Substitutions in a minibinder against a Buchnera Mur ligase domain

The target is a Mur ligase domain-containing protein from Buchnera aphidicola, possibly just one domain of it. Its site consists of a hydrophobic strand with neighboring helices and loops.

Target sequence: MNTINIKTHNFFKKKSFNNIHFIGIGGSGMNGIALILLQLGYKISGSDILKTEITKKLIKLGAIVYFNHSKKNIKNIDLIVISSSISLNNEEIIEGKKKKFLYY

Starting binder, 86 residues: MSEKKIYVVAVNPNNEVYFYDAENGLPPEESDYIPFIRLTPPDKPFEEIVKEAKEGGMVYLRAFSSKKEAEEYAKKLEEYVKKLKQ

Computed backbone of the complex, before any changes:
Amino acid sequence: MNTINIKTHNFFKKKSFNNIHFIGIGGSGMNGIALILLQLGYKISGSDILKTEITKKLIKLGAIVYFNHSKKNIKNIDLIVISSSISLNNEEIIEGKKKKFLYY
Amino acid sequence: MSEKKIYVVAVNPNNEVYFYDAENGLPPEESDYIPFIRLTPPDKPFEEIVKEAKEGGMVYLRAFSSKKEAEEYAKKLEEYVKKLKQ
Repeated sequence: MNTINIKTHNFFKKKSFNNIHFIGIGGSGMNGIALILLQLGYKISGSDILKTEITKKLIKLGAIVYFNHSKKNIKNIDLIVISSSISLNNEEIIEGKKKKFLYY
Repeated sequence: MSEKKIYVVAVNPNNEVYFYDAENGLPPEESDYIPFIRLTPPDKPFEEIVKEAKEGGMVYLRAFSSKKEAEEYAKKLEEYVKKLKQ
């Protein structure tokens, strides 16, 4: 009976995710997800080193985009989404992990 | 009602596999910390996904447009993580 341990989504509705930050927001997979979440009413921020037509579109649609990777970009963030191309040594990832541990 | 839906399959650092409709939000909250999600490329092997999720302390997520494909992927991924105990 328990061959698959798949949890359904009702679990997510108990936590209010309002501020979602995308590291590498301009990437092809990232910008699509960011657009969907914008349409769903989430507050979206992101970072990318490249200023492109895609990042301009995201800004026009209401995202806050930083064109650097800085620990200062990580503030009041409920969830961090990371592009597959971003190194785990990225300082925004490190800062997000640091703030998680400091809440204890 | 012909809605476009996005289904997500994710695995966390504890080898727990999740499947859900993205319209209900994003991957599961891990207790005790800010959730981190890393997107997986389409062809990344399960071995690499599970290893990286554990080592990175992150949730790895793949999005699907088909519920059936997401369920099949989740089932295979769950079967894979069960084998790691053998």

Every structure here, and every gain, loss or tie, is computed rather than measured. Each step modifies the parent sequence, meaning the best design so far, and substituted positions always belong to the binder.

Here's my read on L to V at position 26 with E to R at position 78: probably a loss in predicted affinity. In the parent, loop residue L26 rests against target L37 and L79, and helix residue E78 against target I4. The variant has no reliable modelled placement. Valine may be too short for that hydrophobic patch, but the two substitutions can't be separated here, and neither is kept.

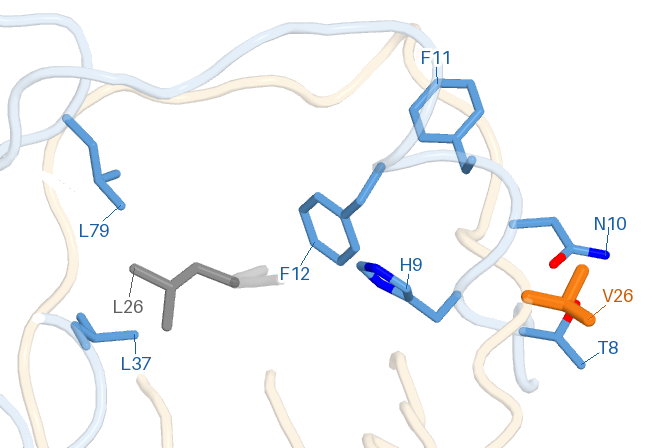
L to V at position 26, overlaid on the parent's pose near target L37 and L79, with the old side chain gray, the new one orange and target residues blue. Throughout, dashed lines are the polar contacts of just the one model drawn; a bond that most other predictions lack is treated as absent in the text.

For N to D at position 24, the predicted call is better. This loop residue grazes target F12 before and target N10 after, which hardly explains the gain. A negative charge may suit the lysine-rich target loop nearby. D24 joins the parent sequence.

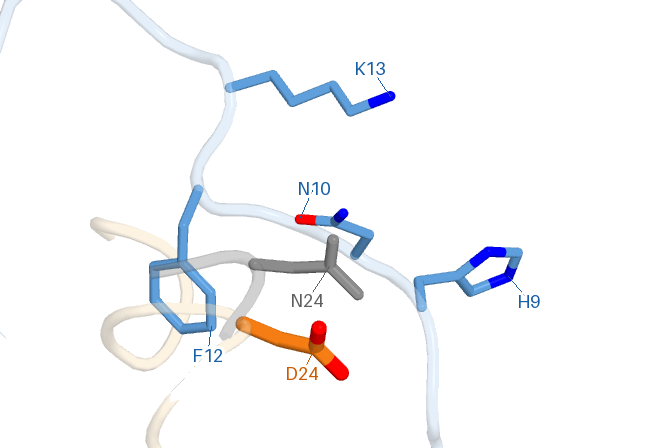
N to D at position 24, with target N10, F12 and K13.

It seems that L to Y at position 26 is strongly unfavorable to predicted binding. In the current parent, leucine nestles among target F12, I20, L37 and L79, while the tyrosine variant can't be placed with confidence. I suspect a bulky ring with a polar tip fits that patch poorly. L26 stays.

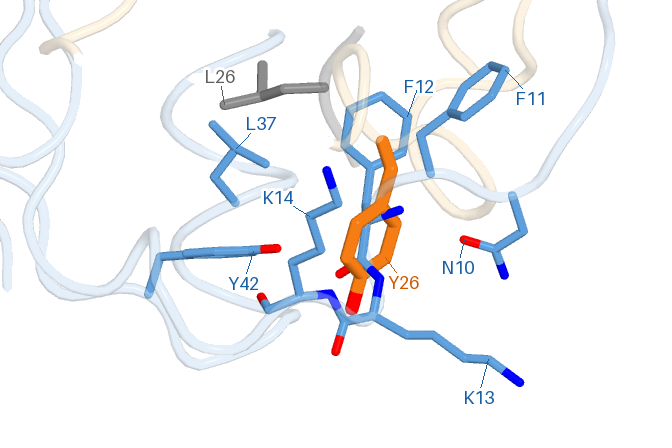
L to Y at position 26, overlaid on the parent's pose near target F12 and L37.

With I to V at position 37, the binder is expected to bind less readily. I37, on the binder's third strand, forms backbone hydrogen bonds with target I80 and I82 and lays its side chain against L79 and V81. No dependable complex emerges with valine. It suits strands well, so the missing methyl group may matter for packing, and the parent keeps isoleucine.

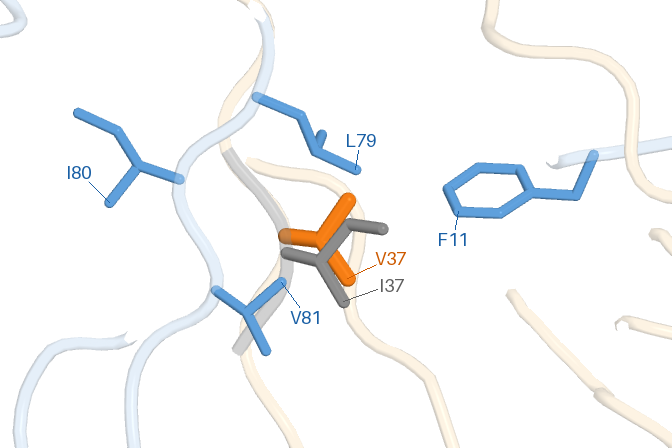
I to V at position 37, with target L79, I80 and V81.

What happens to predicted binding with Y to E at position 33 is that it goes down. The loop tyrosine touches target Y104, whereas glutamate touches target K100. Binder F36 picks up target I93, but binder F19 and L26 lose target I6 and F12, respectively. The lost packing may outweigh any charge attraction in this parent, and Y33 stays.

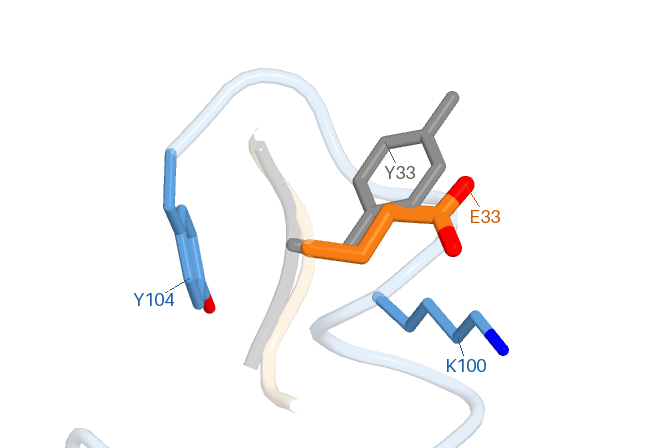
Y to E at position 33, with target K100 and Y104.

My read on L to A at position 39 is a probable loss in modelled affinity. L39, on the third strand, covers target G29, M30 and I33 and shares a backbone hydrogen bond with target I82. The alanine variant's position is uncertain. A methyl group presumably can't fill the space beside the target's glycine, and leucine is retained.

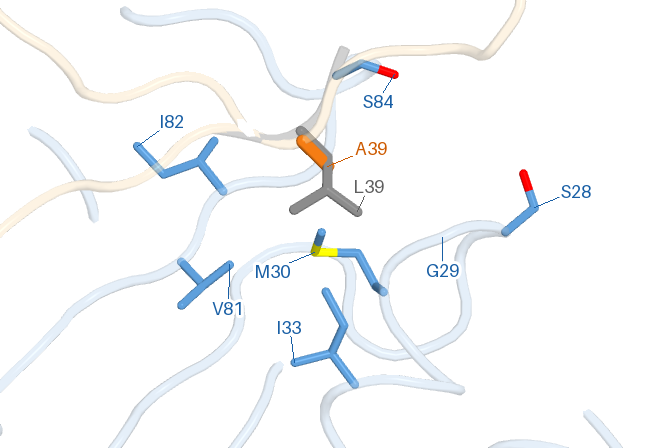
L to A at position 39, with target G29, M30, I33 and I82.

For E to Q at position 78, the computed call is no real difference. Glutamate on the second helix leans on target I4, and glutamine only brushes it. Neither the charge nor that contact looks important, and the parent is unchanged.

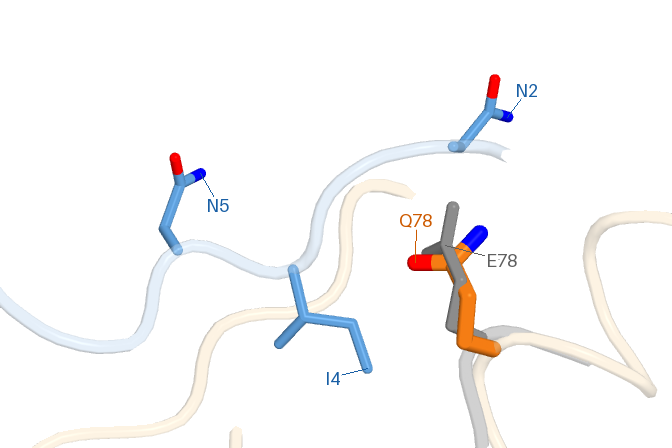
E to Q at position 78, with target N2, I4 and N5.

Placed in the parent sequence, I to K at position 37 seems highly unfavorable to predicted binding. Isoleucine sits against target L79 and V81, and the lysine variant has no convincing docked arrangement. Burying a charge beside the paired backbones is probably costlier than the trim to valine. I37 stays.

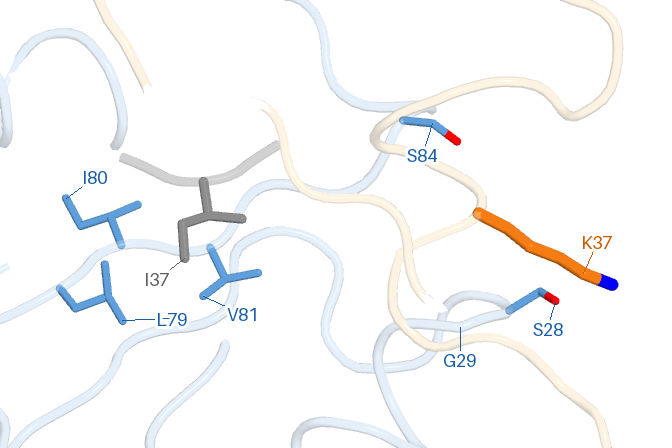
I to K at position 37, overlaid on the parent's pose near target L79 and V81.

With K to L at position 75, the binder is predicted to bind about as before. Both side chains reach from the second helix to target I4, so lysine's hydrocarbon stem may already supply what leucine offers. The substitution isn't carried forward.

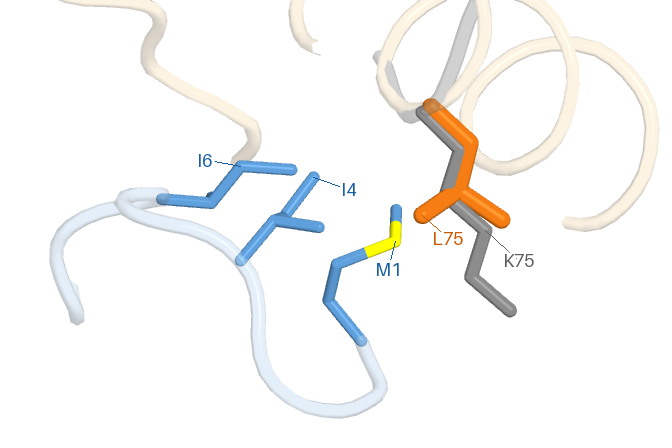
K to L at position 75, with target M1, I4 and I6.

With I to S at position 6 and P to L at position 41, predicted binding goes down sharply. These loop residues normally meet the target at G32 and I36 (binder I6) and at S84 (binder P41), and the variant gives no trustworthy pose. Serine removes hydrophobic surface and losing proline may loosen a loop, but either could be responsible. Both are dropped.

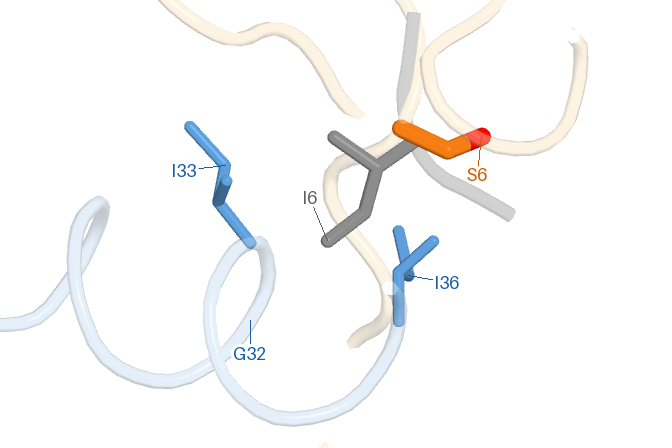
I to S at position 6, with target G32, I33 and I36.

Here's my read on V to I at position 17 with Y to V at position 18: probably a large loss in predicted affinity. On the second strand, V17 skims target N5, I6 and K7, while Y18 supports target K7. The variant's placement is unresolved. Removing the ring beside that lysine is a plausible cause, though this step doesn't isolate it. The parent stands.

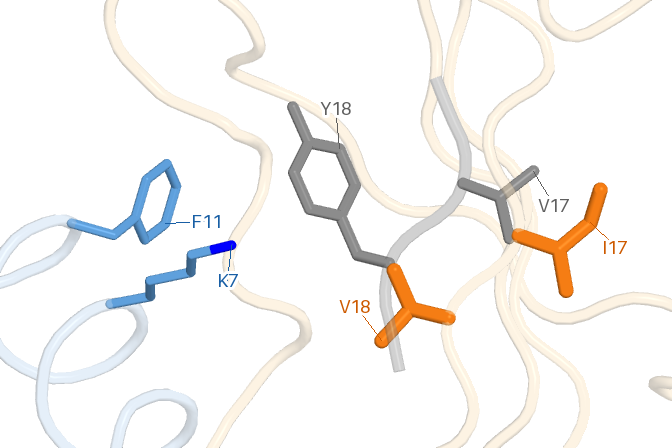
V to I at position 17 and Y to V at position 18, with target K7 and F11.

For P to V at position 28, the modelled call is better. Proline contacts target F11, while valine reaches target F12 and L79. Further along the loop, binder D32 and I34 gain backbone hydrogen bonds to target F101 and K99, respectively, although binder L26 loses target F12 and binder I37 loses target V81. Removing proline's constraint may let the loop settle against the target. V28 is carried forward.

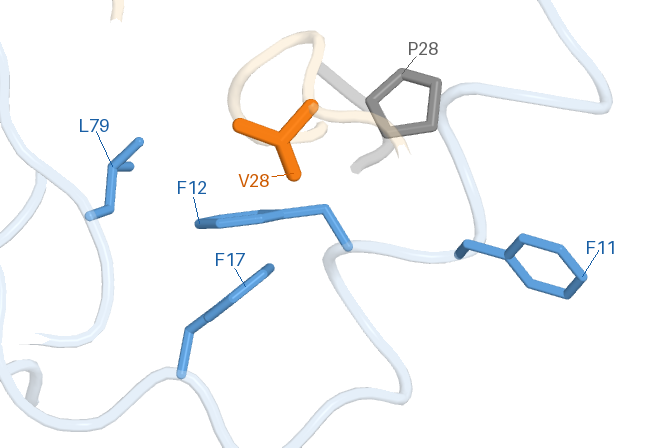
P to V at position 28, with target F11, F12, F17 and L79.

It seems that V to E at position 17 is very unfavorable to computed binding. In this parent, the V17 backbone hydrogen-bonds to target N5, and with glutamate no credible complex appears. A backbone contact doesn't explain a side-chain preference, but glutamate may destabilize the binder's strand. Valine remains.

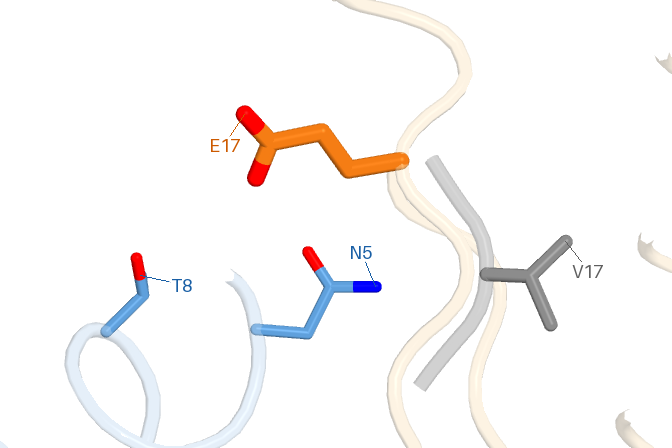
V to E at position 17, overlaid on the parent's pose near target N5 and T8.

With Y to E at position 33, now alongside V28, the binder is expected to bind much as before. Tyrosine lies against target K100, while glutamate only grazes K100 and F101. Binder I34 loses its hydrogen bond to target K99, but binder I34, P35 and I37 gain packing with target F101, F17 and V81, respectively. The cost of this substitution apparently depends on the surrounding loop. Y33 is kept.

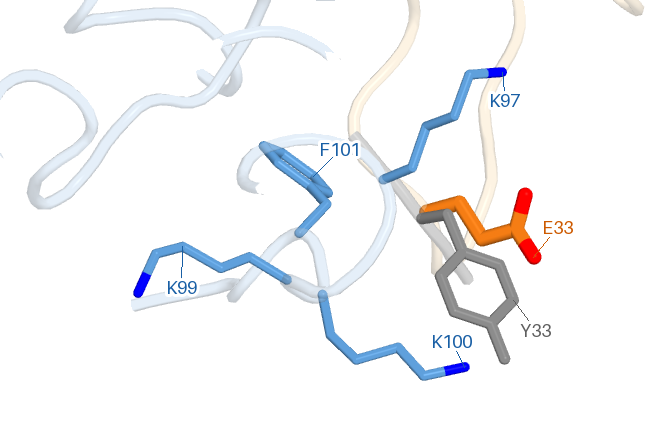
Y to E at position 33, with target K99, K100 and F101.

What happens to predicted binding with V to L at position 28 is that it falls steeply. Both residues touch target F12 and L79. However, binder D32 and I34 lose their backbone bonds to target F101 and K99, even as binder I37 regains target V81. Proline also lacks those bonds, which suggests that valine's compact, branched shape positions the loop. V28 stays.

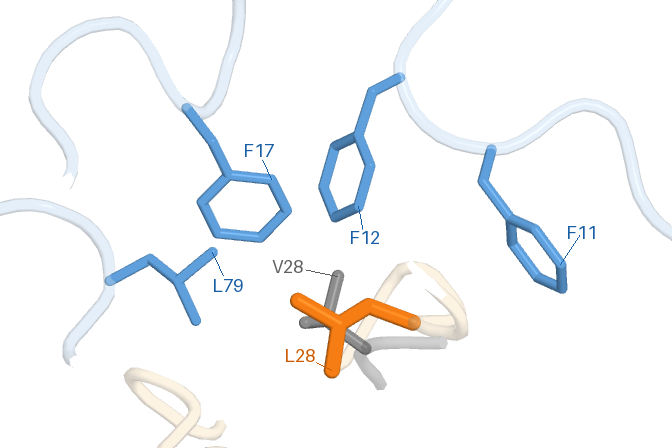
V to L at position 28, with target F12, F17 and L79.

My read on E to K at position 23 is a probable gain in predicted affinity. This loop glutamate just reaches target L40, and lysine lightly touches target I36 and L40. No salt bridge appears, so the contacts leave the gain unexplained. K23 enters the parent sequence.

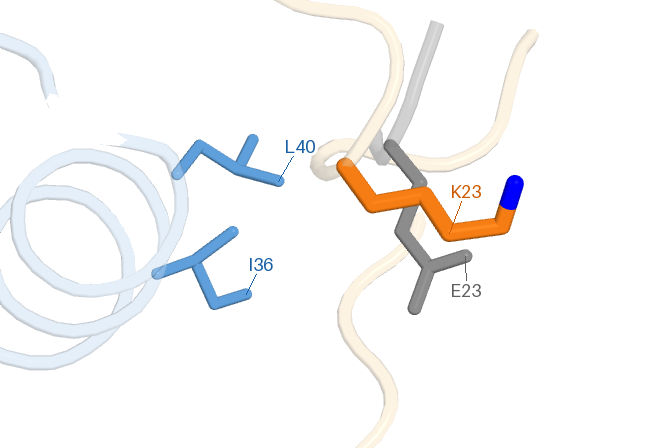
E to K at position 23, with target I36 and L40.

For Y to R at position 20 with G to Y at position 56, the predicted call is better. Position 20 stays marginal, brushing target H9 and F11 before and T8 and F11 after. Y56, on the first helix, meets target L88, where glycine has no steady contact. Meanwhile, binder L26 trades target L79 for I33, and binder R38 loses its bond to target S84. The added ring is a tempting explanation, but neither substitution is tested alone. Both are kept.

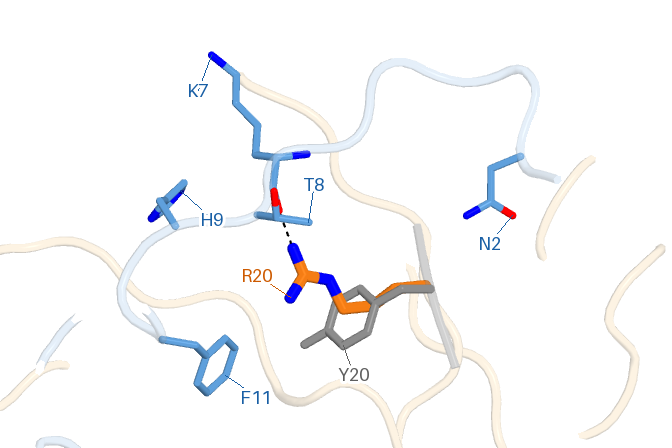
Y to R at position 20, with target T8, H9 and F11.

In the parent sequence, F to D at position 36 seems severely unfavorable to modelled binding. This third-strand phenylalanine spans target I80, I82, I93, G96 and K97. Aspartate still touches target I80, hydrogen-bonds to its backbone and forms a salt bridge with target K100, but the other packing goes, as does binder D32's bond to target F101. The polar contacts apparently can't replace a ring between the target's strand and helix. F36 remains.

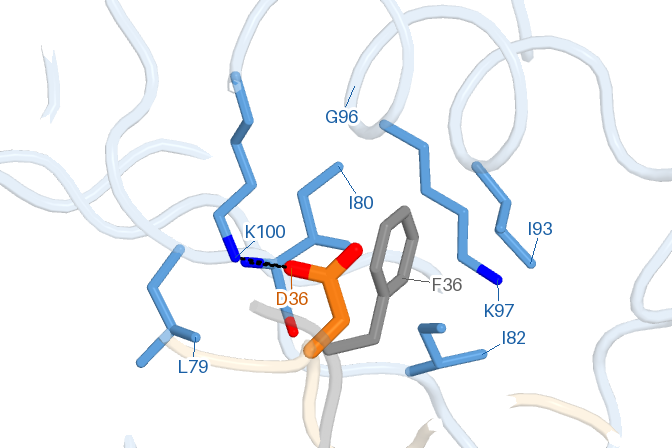
F to D at position 36, with target I80, I82, I93 and K100.

With R to L at position 38, the binder is predicted to bind far less readily. Arginine stretches from the third strand across target I82 and L88 to hydrogen-bond with the backbone of target I86. Leucine touches only target S84, and binder I34 loses its bond to target K99. The position likely needs both reach and a polar tip, and R38 stays.

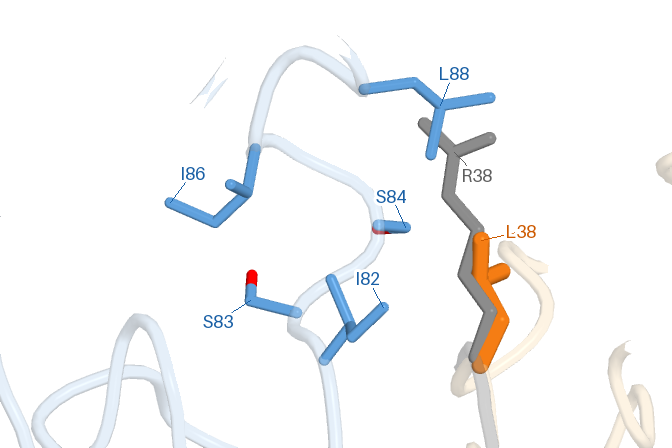
R to L at position 38, with target I82, S84, I86 and L88.

The best design overall carries R20, K23, D24, V28 and Y56. It is predicted to bind far better than the start, and its interface is modelled with confidence.

Final sequence: MSEKKIYVVAVNPNNEVYFRDAKDGLPVEESDYIPFIRLTPPDKPFEEIVKEAKEYGMVYLRAFSSKKEAEEYAKKLEEYVKKLKQ

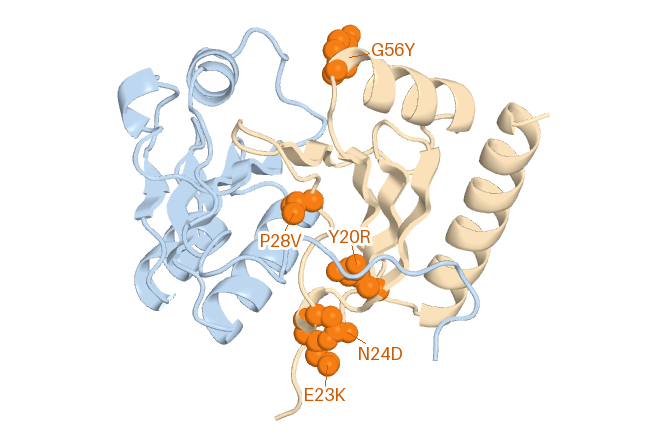
The final complex, with the target pale blue, the binder pale orange and side chains that differ from the start as orange spheres.

The predictions favor a binder whose residues 35 to 39 pair with the target backbone at I80 and I82. Along that stretch they prefer an aromatic ring at 36, isoleucine at 37, arginine's long hydrogen-bonding side chain at 38 and leucine at 39. In the preceding loop they favor leucine at 26 and valine at 28, the latter accompanied by backbone bonds to target K99 and F101.

Around that core, the predictions support binder K23, D24 and the R20 and Y56 pair, along with keeping V17. Binder I6, Y18 and P41 look worth preserving, though they are changed only in pairs, while 75 and 78 tolerate the single substitutions tried. The things to avoid are the charged replacements tried at 17, 36 and 37, smaller side chains at 37 and 39, larger ones at 26 and 28, and a purely hydrophobic one at 38.